Side-chain swaps in a nanobody against FliW

The target is the flagellar assembly factor FliW from Micrococcales; the sequence used may be one domain of the protein. The site is a surface of strands and adjoining loops that mixes charged and nonpolar side chains.

Target sequence: MSTLVFEQPMPGLDPHTVYELDAVDGADGVFSLRPSDAPDVRLFVLEAAVYAPEYAPEVERASAEVGLGPGDSPRLLVVATPGESGTSVNLAAPVVVNESEGRAVQAILEGWDLRAPLP

Starting nanobody: EVKLVESGGGLVQPGGSLRLSCAASGGTSRLYLTGWYRQTPGKQRDLVADINKDLGADYGDSVKGRFTISRDNTKNTVYLQMNSLKPEDTAVYYCARPKDPEIPVYRRENFYWGQGTQVTVSS

Structure prediction before any mutation:
Amino acid sequence: MSTLVFEQPMPGLDPHTVYELDAVDGADGVFSLRPSDAPDVRLFVLEAAVYAPEYAPEVERASAEVGLGPGDSPRLLVVATPGESGTSVNLAAPVVVNESEGRAVQAILEGWDLRAPLP
Amino acid sequence: EVKLVESGGGLVQPGGSLRLSCAASGGTSRLYLTGWYRQTPGKQRDLVADINKDLGADYGDSVKGRFTISRDNTKNTVYLQMNSLKPEDTAVYYCARPKDPEIPVYRRENFYWGQGTQVTVSS
């Protein structure tokens, strides 16, 4: 379990900025993300390095917002949506994480799929 | 509209076992993130376990290692095997799943809920 503090609320999740990130049993690189003050709300996020290793978005602005400098590599998490035909991930809005400080922001990107299927 | 029907509750001695079943019917999607929650009077409904084919199983801390969730897609049914039961496990157990899979944020107020089955662990 770890705590992420978002620089601003994710879209549709006002006013929540403090989240608990918990690993899900039986699935490597899968996490639940729940606001600390609203445990009845939950998202799933996937480690992009595990599930989309080719995913290399330009996130320099978001990285700077969370305190990463040039040459630092952010941790990227992508929001997952389970569905009838399978799980999809939002590659257009990664959660950009400074892992050492627990700071996060959701970046909004052009040119990436909002609902990419898992391989 | 999805309907969830729980069965398998009852009275059991400490150390005993029960198996709960949740049969789902209706709607276009059946079992994604279907799970079990429990509630004692005056408290919120707590996650006991849920399961998704792609995302794995999530368990509440107090039941991990003792309870096992599983699913049978051919019967559209989710099971909770409860072993080594303790008096603290006494609660109404509810089956629940999200109403809308196309929204990535899961709010329990937007779930379908069963009517609940009582589990009582008492000597």

Numbering runs sequentially along each chain, with no antibody scheme. All structures and outcomes here are computed predictions, and experiments might show something different.

At the start, the nanobody's CDR2 residues Asp50 and Asp58 form salt bridges with target Arg42, while its Leu33, Leu55 and Tyr106 gather around target Phe44. CDR3 pairs its backbone with those of target Asp40 and Arg42. Each variant is built on the current lead, the best design so far, and compared with it. All swaps are in the binder.

The first variant combines Glu102Trp and Tyr106Phe in CDR3. Glu102 only grazes target Thr81 and Arg115, whereas Tyr106 shares a backbone hydrogen bond with target Arg42 and rests against Phe44 and Pro82. The variant comes out far behind in the prediction, with no reliable placement on FliW. The bulky indole or the missing hydroxyl could be responsible, but the two cannot be separated here.

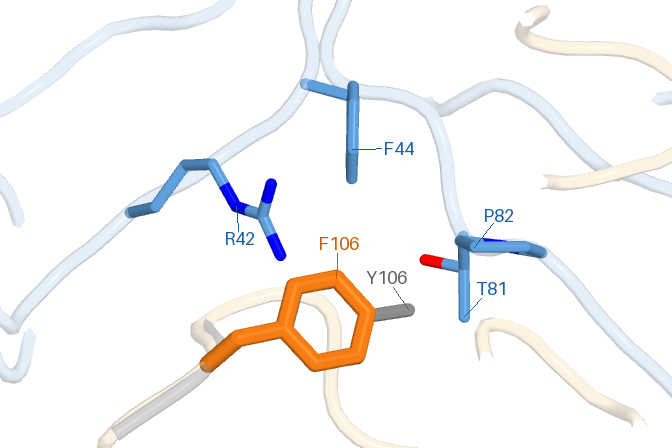
Tyr106Phe, with the old side chain gray, the new one orange, and target Arg42, Phe44, Thr81 and Pro82 blue. Only one of the repeated predictions is pictured each time, with dashes for its possible hydrogen bonds; the discussion ignores those that don't recur across predictions.

Arg107Tyr replaces a CDR3 arginine that hydrogen-bonds to the backbone of target Gly12. The prediction puts it behind. Tyrosine lies against target Val41 instead, and neighbouring binder Arg108 loses its backbone bond to target Asp40. A rigid ring probably cannot reach the Gly12 loop as the long, flexible arginine does.

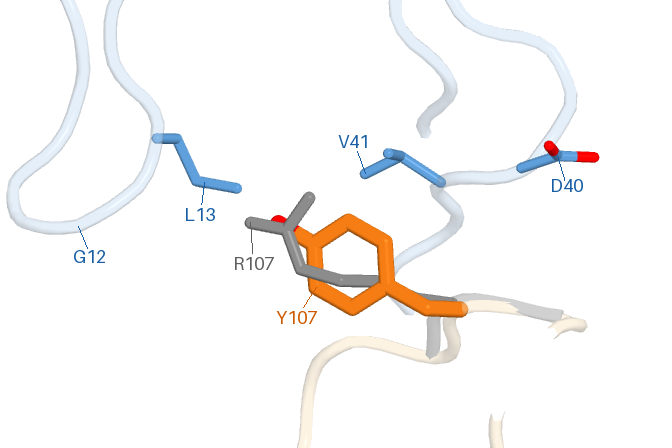
Arg107Tyr beside target Gly12, Leu13, Asp40 and Val41.

Next come Ser29Leu and Val105Ile. Ser29, in CDR1, has no lasting contact with FliW, while Val105, in CDR3, sits against target Leu13 and Leu43. The pair comes out ahead in the prediction and becomes the current lead. Leu29 remains unengaged, and Ile105 keeps only Leu13. Elsewhere, binder Leu31 meets target Glu84, binder Asp58 meets target Val24, and framework Tyr37 hydrogen-bonds to target Arg42. The gain may reflect a resettling of the interface, and neither swap can be credited alone.

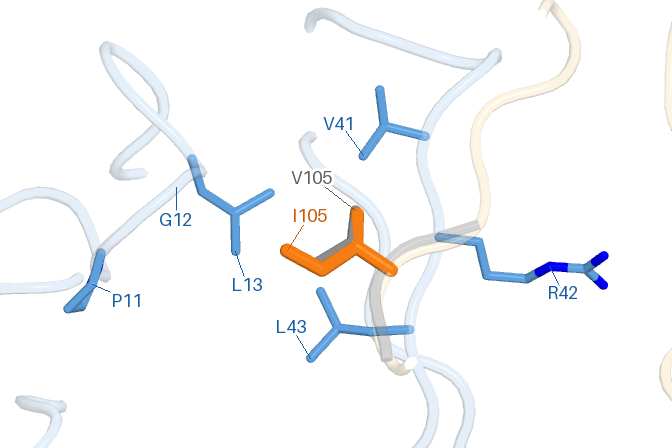
Val105Ile among target residues including Leu13, Val41 and Leu43.

Leu31Gly, Asp50Asn and Arg107Tyr alter all three CDRs. The old residues supply, respectively, the contact with target Glu84, a salt bridge to target Arg42 and the bond to target Gly12. This variant falls far behind in the prediction, and no dependable binding arrangement emerges. Arg107Tyr is already unfavorable alone, and the other swaps may compound that.

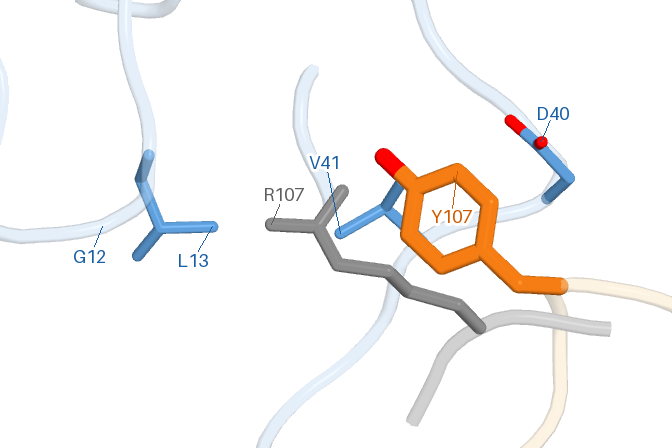
Arg107Tyr, overlaid on the earlier design's pose, near target Gly12, Leu13, Asp40 and Val41.

Asn110Asp adds a negative charge at a CDR3 position without a stable target contact. It comes out ahead in the prediction and is carried forward. Asp110 has no steady partner either. Binder Asp61 now lies near the like-charged target Asp22, and binder Asp58, Tyr59 and Tyr106 lose their packing with target Val24, Asp25 and Pro82, respectively. These contacts do not explain the improvement.

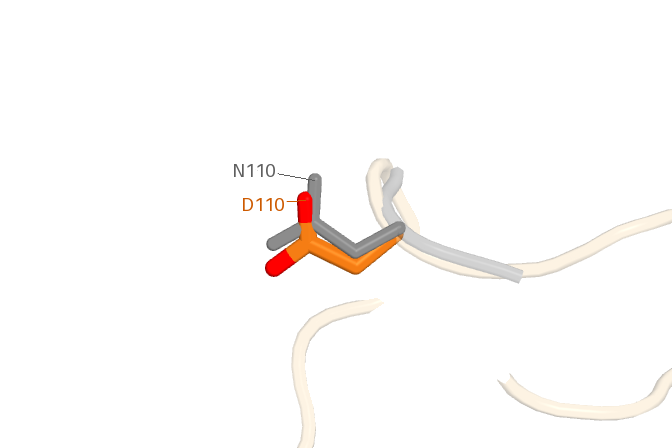
Asn110Asp, with no target residue near enough to draw.

Asp50Met exchanges a salt-bridging partner of target Arg42 for an uncharged chain. The prediction is about level, so the lead keeps aspartate. Methionine finds no regular contact, and binder Arg108 lets go of target Asp40. The bridge from position 50 seems dispensable, perhaps because binder Asp58 also pairs with Arg42.

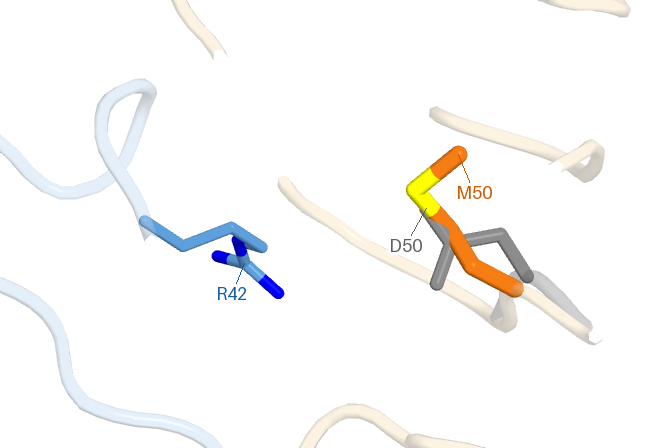
Asp50Met beside target Arg42.

Arg107Gln puts a shorter, neutral side chain in place of the donor to target Gly12. In the prediction it lands far behind. Glutamine merely brushes target Asp40 and Val41, and the backbone bond from binder Arg108 to Asp40 disappears, as it does with tyrosine. This suggests that arginine's reach also helps hold the adjacent stretch of CDR3 in position.

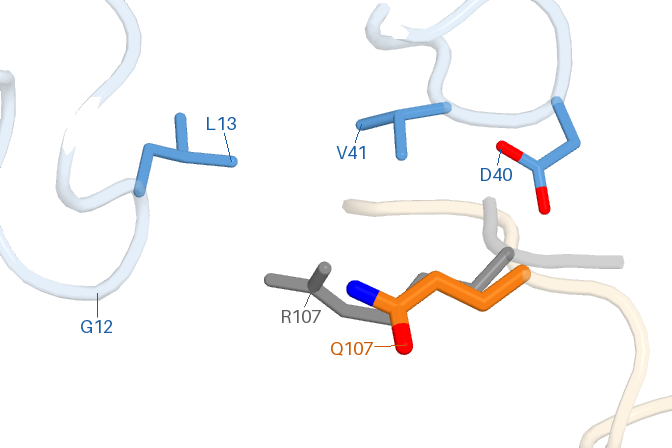
Arg107Gln with target Gly12, Leu13, Asp40 and Val41.

Another variant joins Pro101Glu, Arg107Asn and Arg108Pro. Pro101 lightly touches target Pro82, Arg107 bonds to target Gly12, and Arg108 lies along target Asp40, backbone bonded to backbone. It comes out far behind in the prediction, without a trustworthy docked structure. Proline has no backbone NH to donate and asparagine lacks arginine's length, so either could disrupt this segment, though the new glutamate may also contribute.

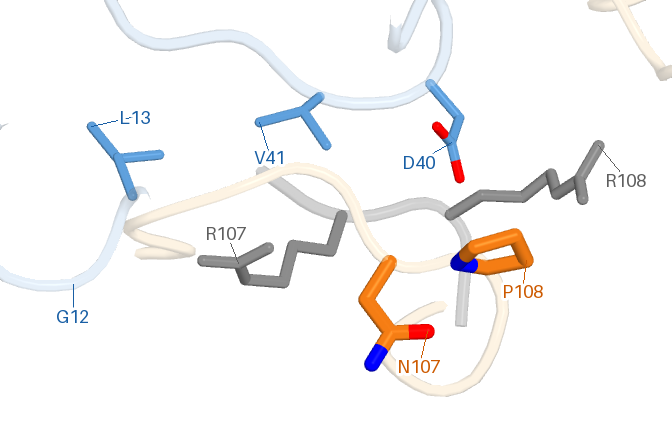
Arg107Asn and Arg108Pro, overlaid on the earlier design's pose, with target Gly12, Leu13, Asp40 and Val41.

Pro104Ala changes a CDR3 residue that skims target Arg42 to Phe44 and Val79 to Thr81. The prediction places it ahead, making it the current lead. Alanine keeps the same light contacts, while binder Asp54 gains a hydrogen bond to the backbone of target Thr87. Removing the proline ring may let the loop settle more comfortably across these strands.

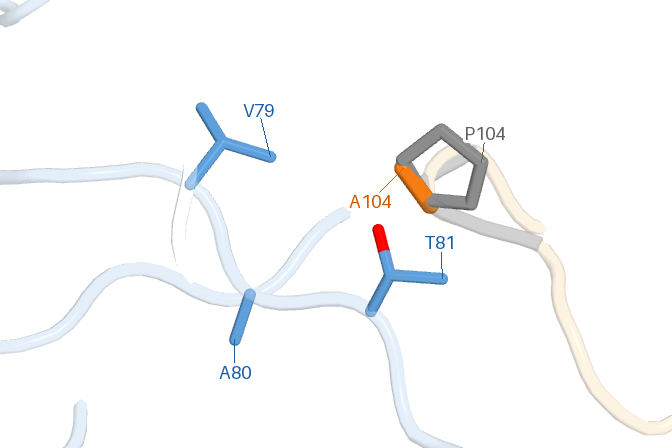
Pro104Ala next to target Val79, Ala80 and Thr81.

Glu102His and Tyr106Glu are tried together. By now Glu102 lies against target Gly83 and bonds to the backbone of Glu84, while Tyr106 covers target Arg42 and Phe44. The variant trails far behind in the prediction. Histidine retains only the Gly83 contact. Glu106 forms a salt bridge with Arg42 but leaves Phe44, and framework Tyr37 and Leu47 both lose Arg42. An added charge pair may be a poor substitute for aromatic packing, although the histidine could share the cost.

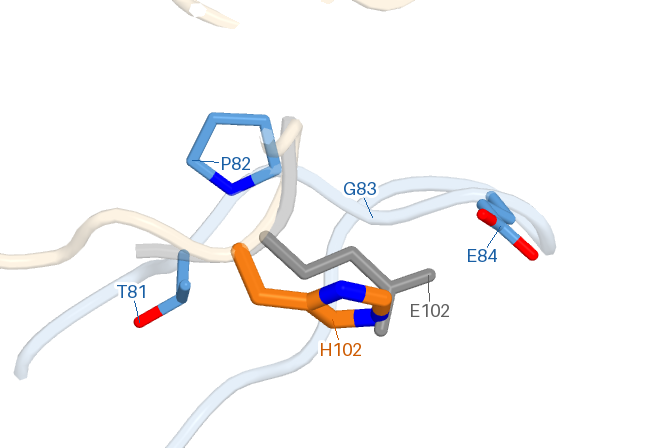
Glu102His beside target Thr81, Pro82, Gly83 and Glu84.

Leu31Ile moves the branch point of the CDR1 side chain that leans on target Glu84. It comes out roughly even in the prediction, and leucine stays. Isoleucine makes the same contact, so this spot appears to accept either shape.

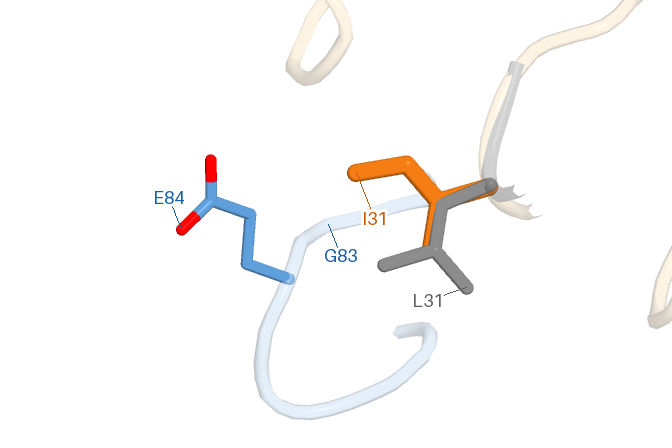
Leu31Ile near target Gly83 and Glu84.

Asp50Gln and Asp58Pro replace both CDR2 aspartates that pair with target Arg42; Asp58 now also bridges to target Arg34 and hydrogen-bonds to Ser32. The prediction leaves this variant far behind. Gln50 scarcely reaches target Arg42 and Phe44, and Pro58 rests on target Val24 and Phe44. Hydrogen bonds from binder Tyr37, Glu102 and Arg108 vanish too. Since methionine is tolerated at 50, the likelier cause is the swap at 58, or losing both charges facing the arginines.

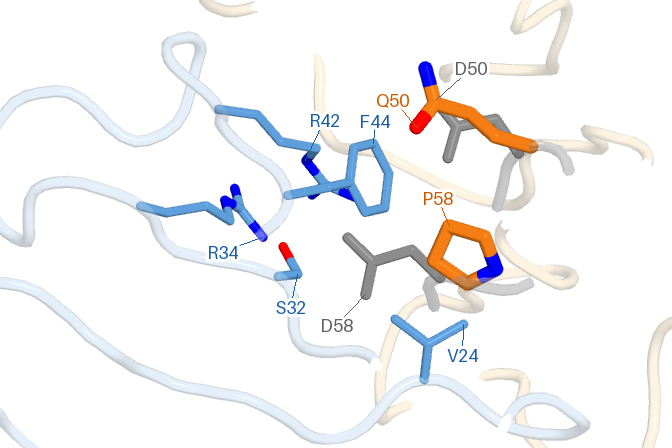
Asp58Pro and Asp50Gln with target Val24, Ser32, Arg34, Arg42 and Phe44.

Ala57Leu, Pro101Leu and Arg108Ile introduce branched nonpolar side chains. Ala57 pairs its backbone with target Asp25, and Pro101 sits at the fringe of target Pro82 and Gly83. Arg108 bonds to the backbones of target Pro39 and Asp40 and lies against the latter. Together the swaps come out ahead in the prediction, and all are kept. Leu57 adds packing against Asp25, Leu101 spreads over Pro82, Gly83 and Glu84, and Ile108 still holds Asp40. Fuller packing with the backbone pairing intact plausibly outweighs the lost bonds to the Pro39 and Thr87 backbones and the approach of binder Glu109 to the like-charged Asp40. Each swap's share is unknown.

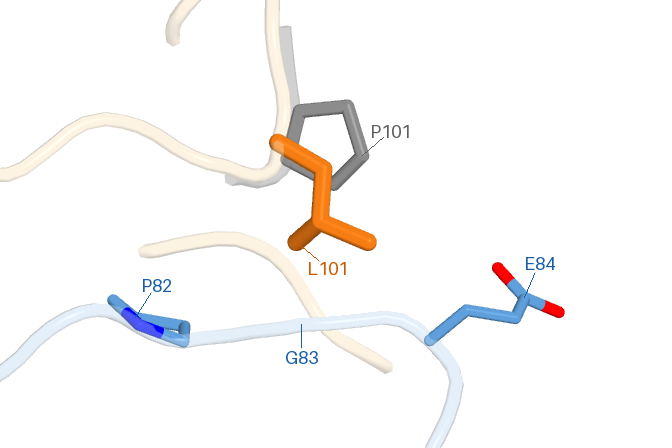
Pro101Leu beside target Pro82, Gly83 and Glu84.

Asp50Glu lengthens the acid that pairs with target Arg42 by one methylene. It comes out far behind in the prediction. The salt bridge survives and binder Asp54 regains the target Thr87 backbone, but binder Leu55 and Leu57 lose their packing with target Pro82 and Asp25, and binder Glu102 loses its bond to target Glu84. Length alone is an unlikely cause, given methionine. Maintaining the charge pair with a longer chain may instead shift the nanobody.

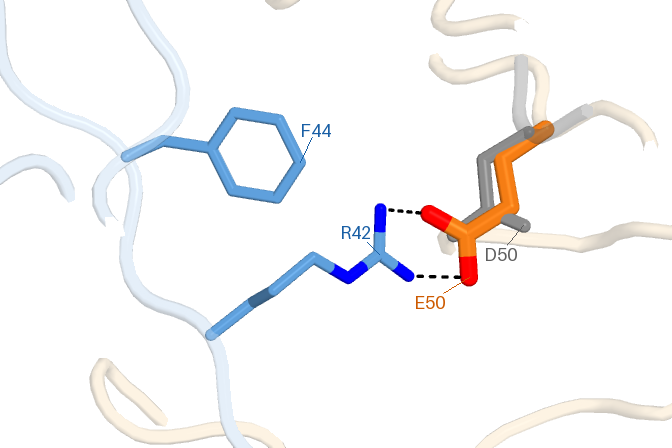
Asp50Glu with target Arg42 and Phe44.

Ile105Val restores the starting residue where isoleucine touches target Leu13. The prediction is close to a tie, and the lead is unchanged. Valine contacts both target Leu13 and Leu43. Either side chain seems to suit this nonpolar patch, which cautions against crediting isoleucine for the earlier gain.

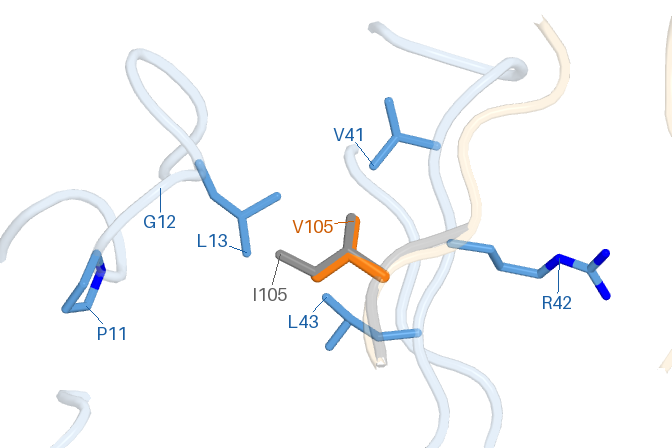
Ile105Val among target residues including Leu13, Val41 and Leu43.

Tyr106Asn puts a small amide in place of the ring lying on target Arg42 and Phe44. The variant drops far behind in the prediction, and its position on FliW is uncertain. Asparagine could in principle keep the backbone bond, so the loss of the broad aromatic surface is the probable cause.

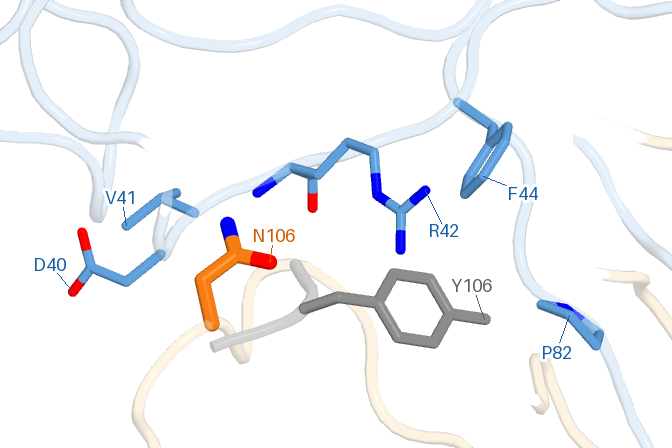
Tyr106Asn, overlaid on the earlier design's pose, near target residues including Arg42, Phe44 and Pro82.

The best design overall carries Ser29Leu, Ala57Leu, Pro101Leu, Pro104Ala, Val105Ile, Arg108Ile and Asn110Asp. It comes out far ahead of the start in the prediction, with a confidently modelled interface.

Final nanobody: EVKLVESGGGLVQPGGSLRLSCAASGGTLRLYLTGWYRQTPGKQRDLVADINKDLGLDYGDSVKGRFTISRDNTKNTVYLQMNSLKPEDTAVYYCARPKDLEIAIYRIEDFYWGQGTQVTVSS

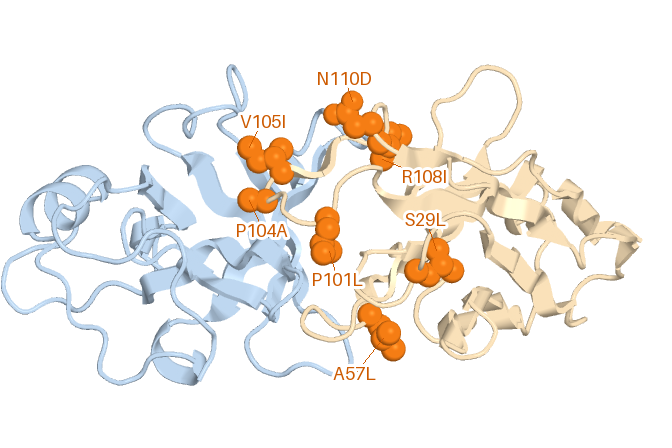
The final complex, with FliW pale blue, the nanobody pale orange and side chains that differ from the start as orange spheres.

Against FliW, the predictions favor a binder organized around target Arg42 and Phe44. The clearest preferences are binder Tyr106, whose ring covers both, and Arg107, which reaches the target Gly12 backbone. Aspartate at binder position 58 suits target Ser32, Arg34 and Arg42, though it is never swapped alone. Position 50 accepts aspartate or methionine.

Around this core, the predictions favor alanine over proline at binder position 104, aspartate at 110 for reasons that remain unclear, and, as a group, branched nonpolar residues at 57, 101 and 108 that preserve backbone pairing with target Asp25 and Asp40. Leucine or isoleucine serves at binder position 31, and valine or isoleucine at 105. The changes to avoid are removing the ring at 106, replacing Arg107, placing glutamate at 50, and giving up Asp50 and Asp58 together.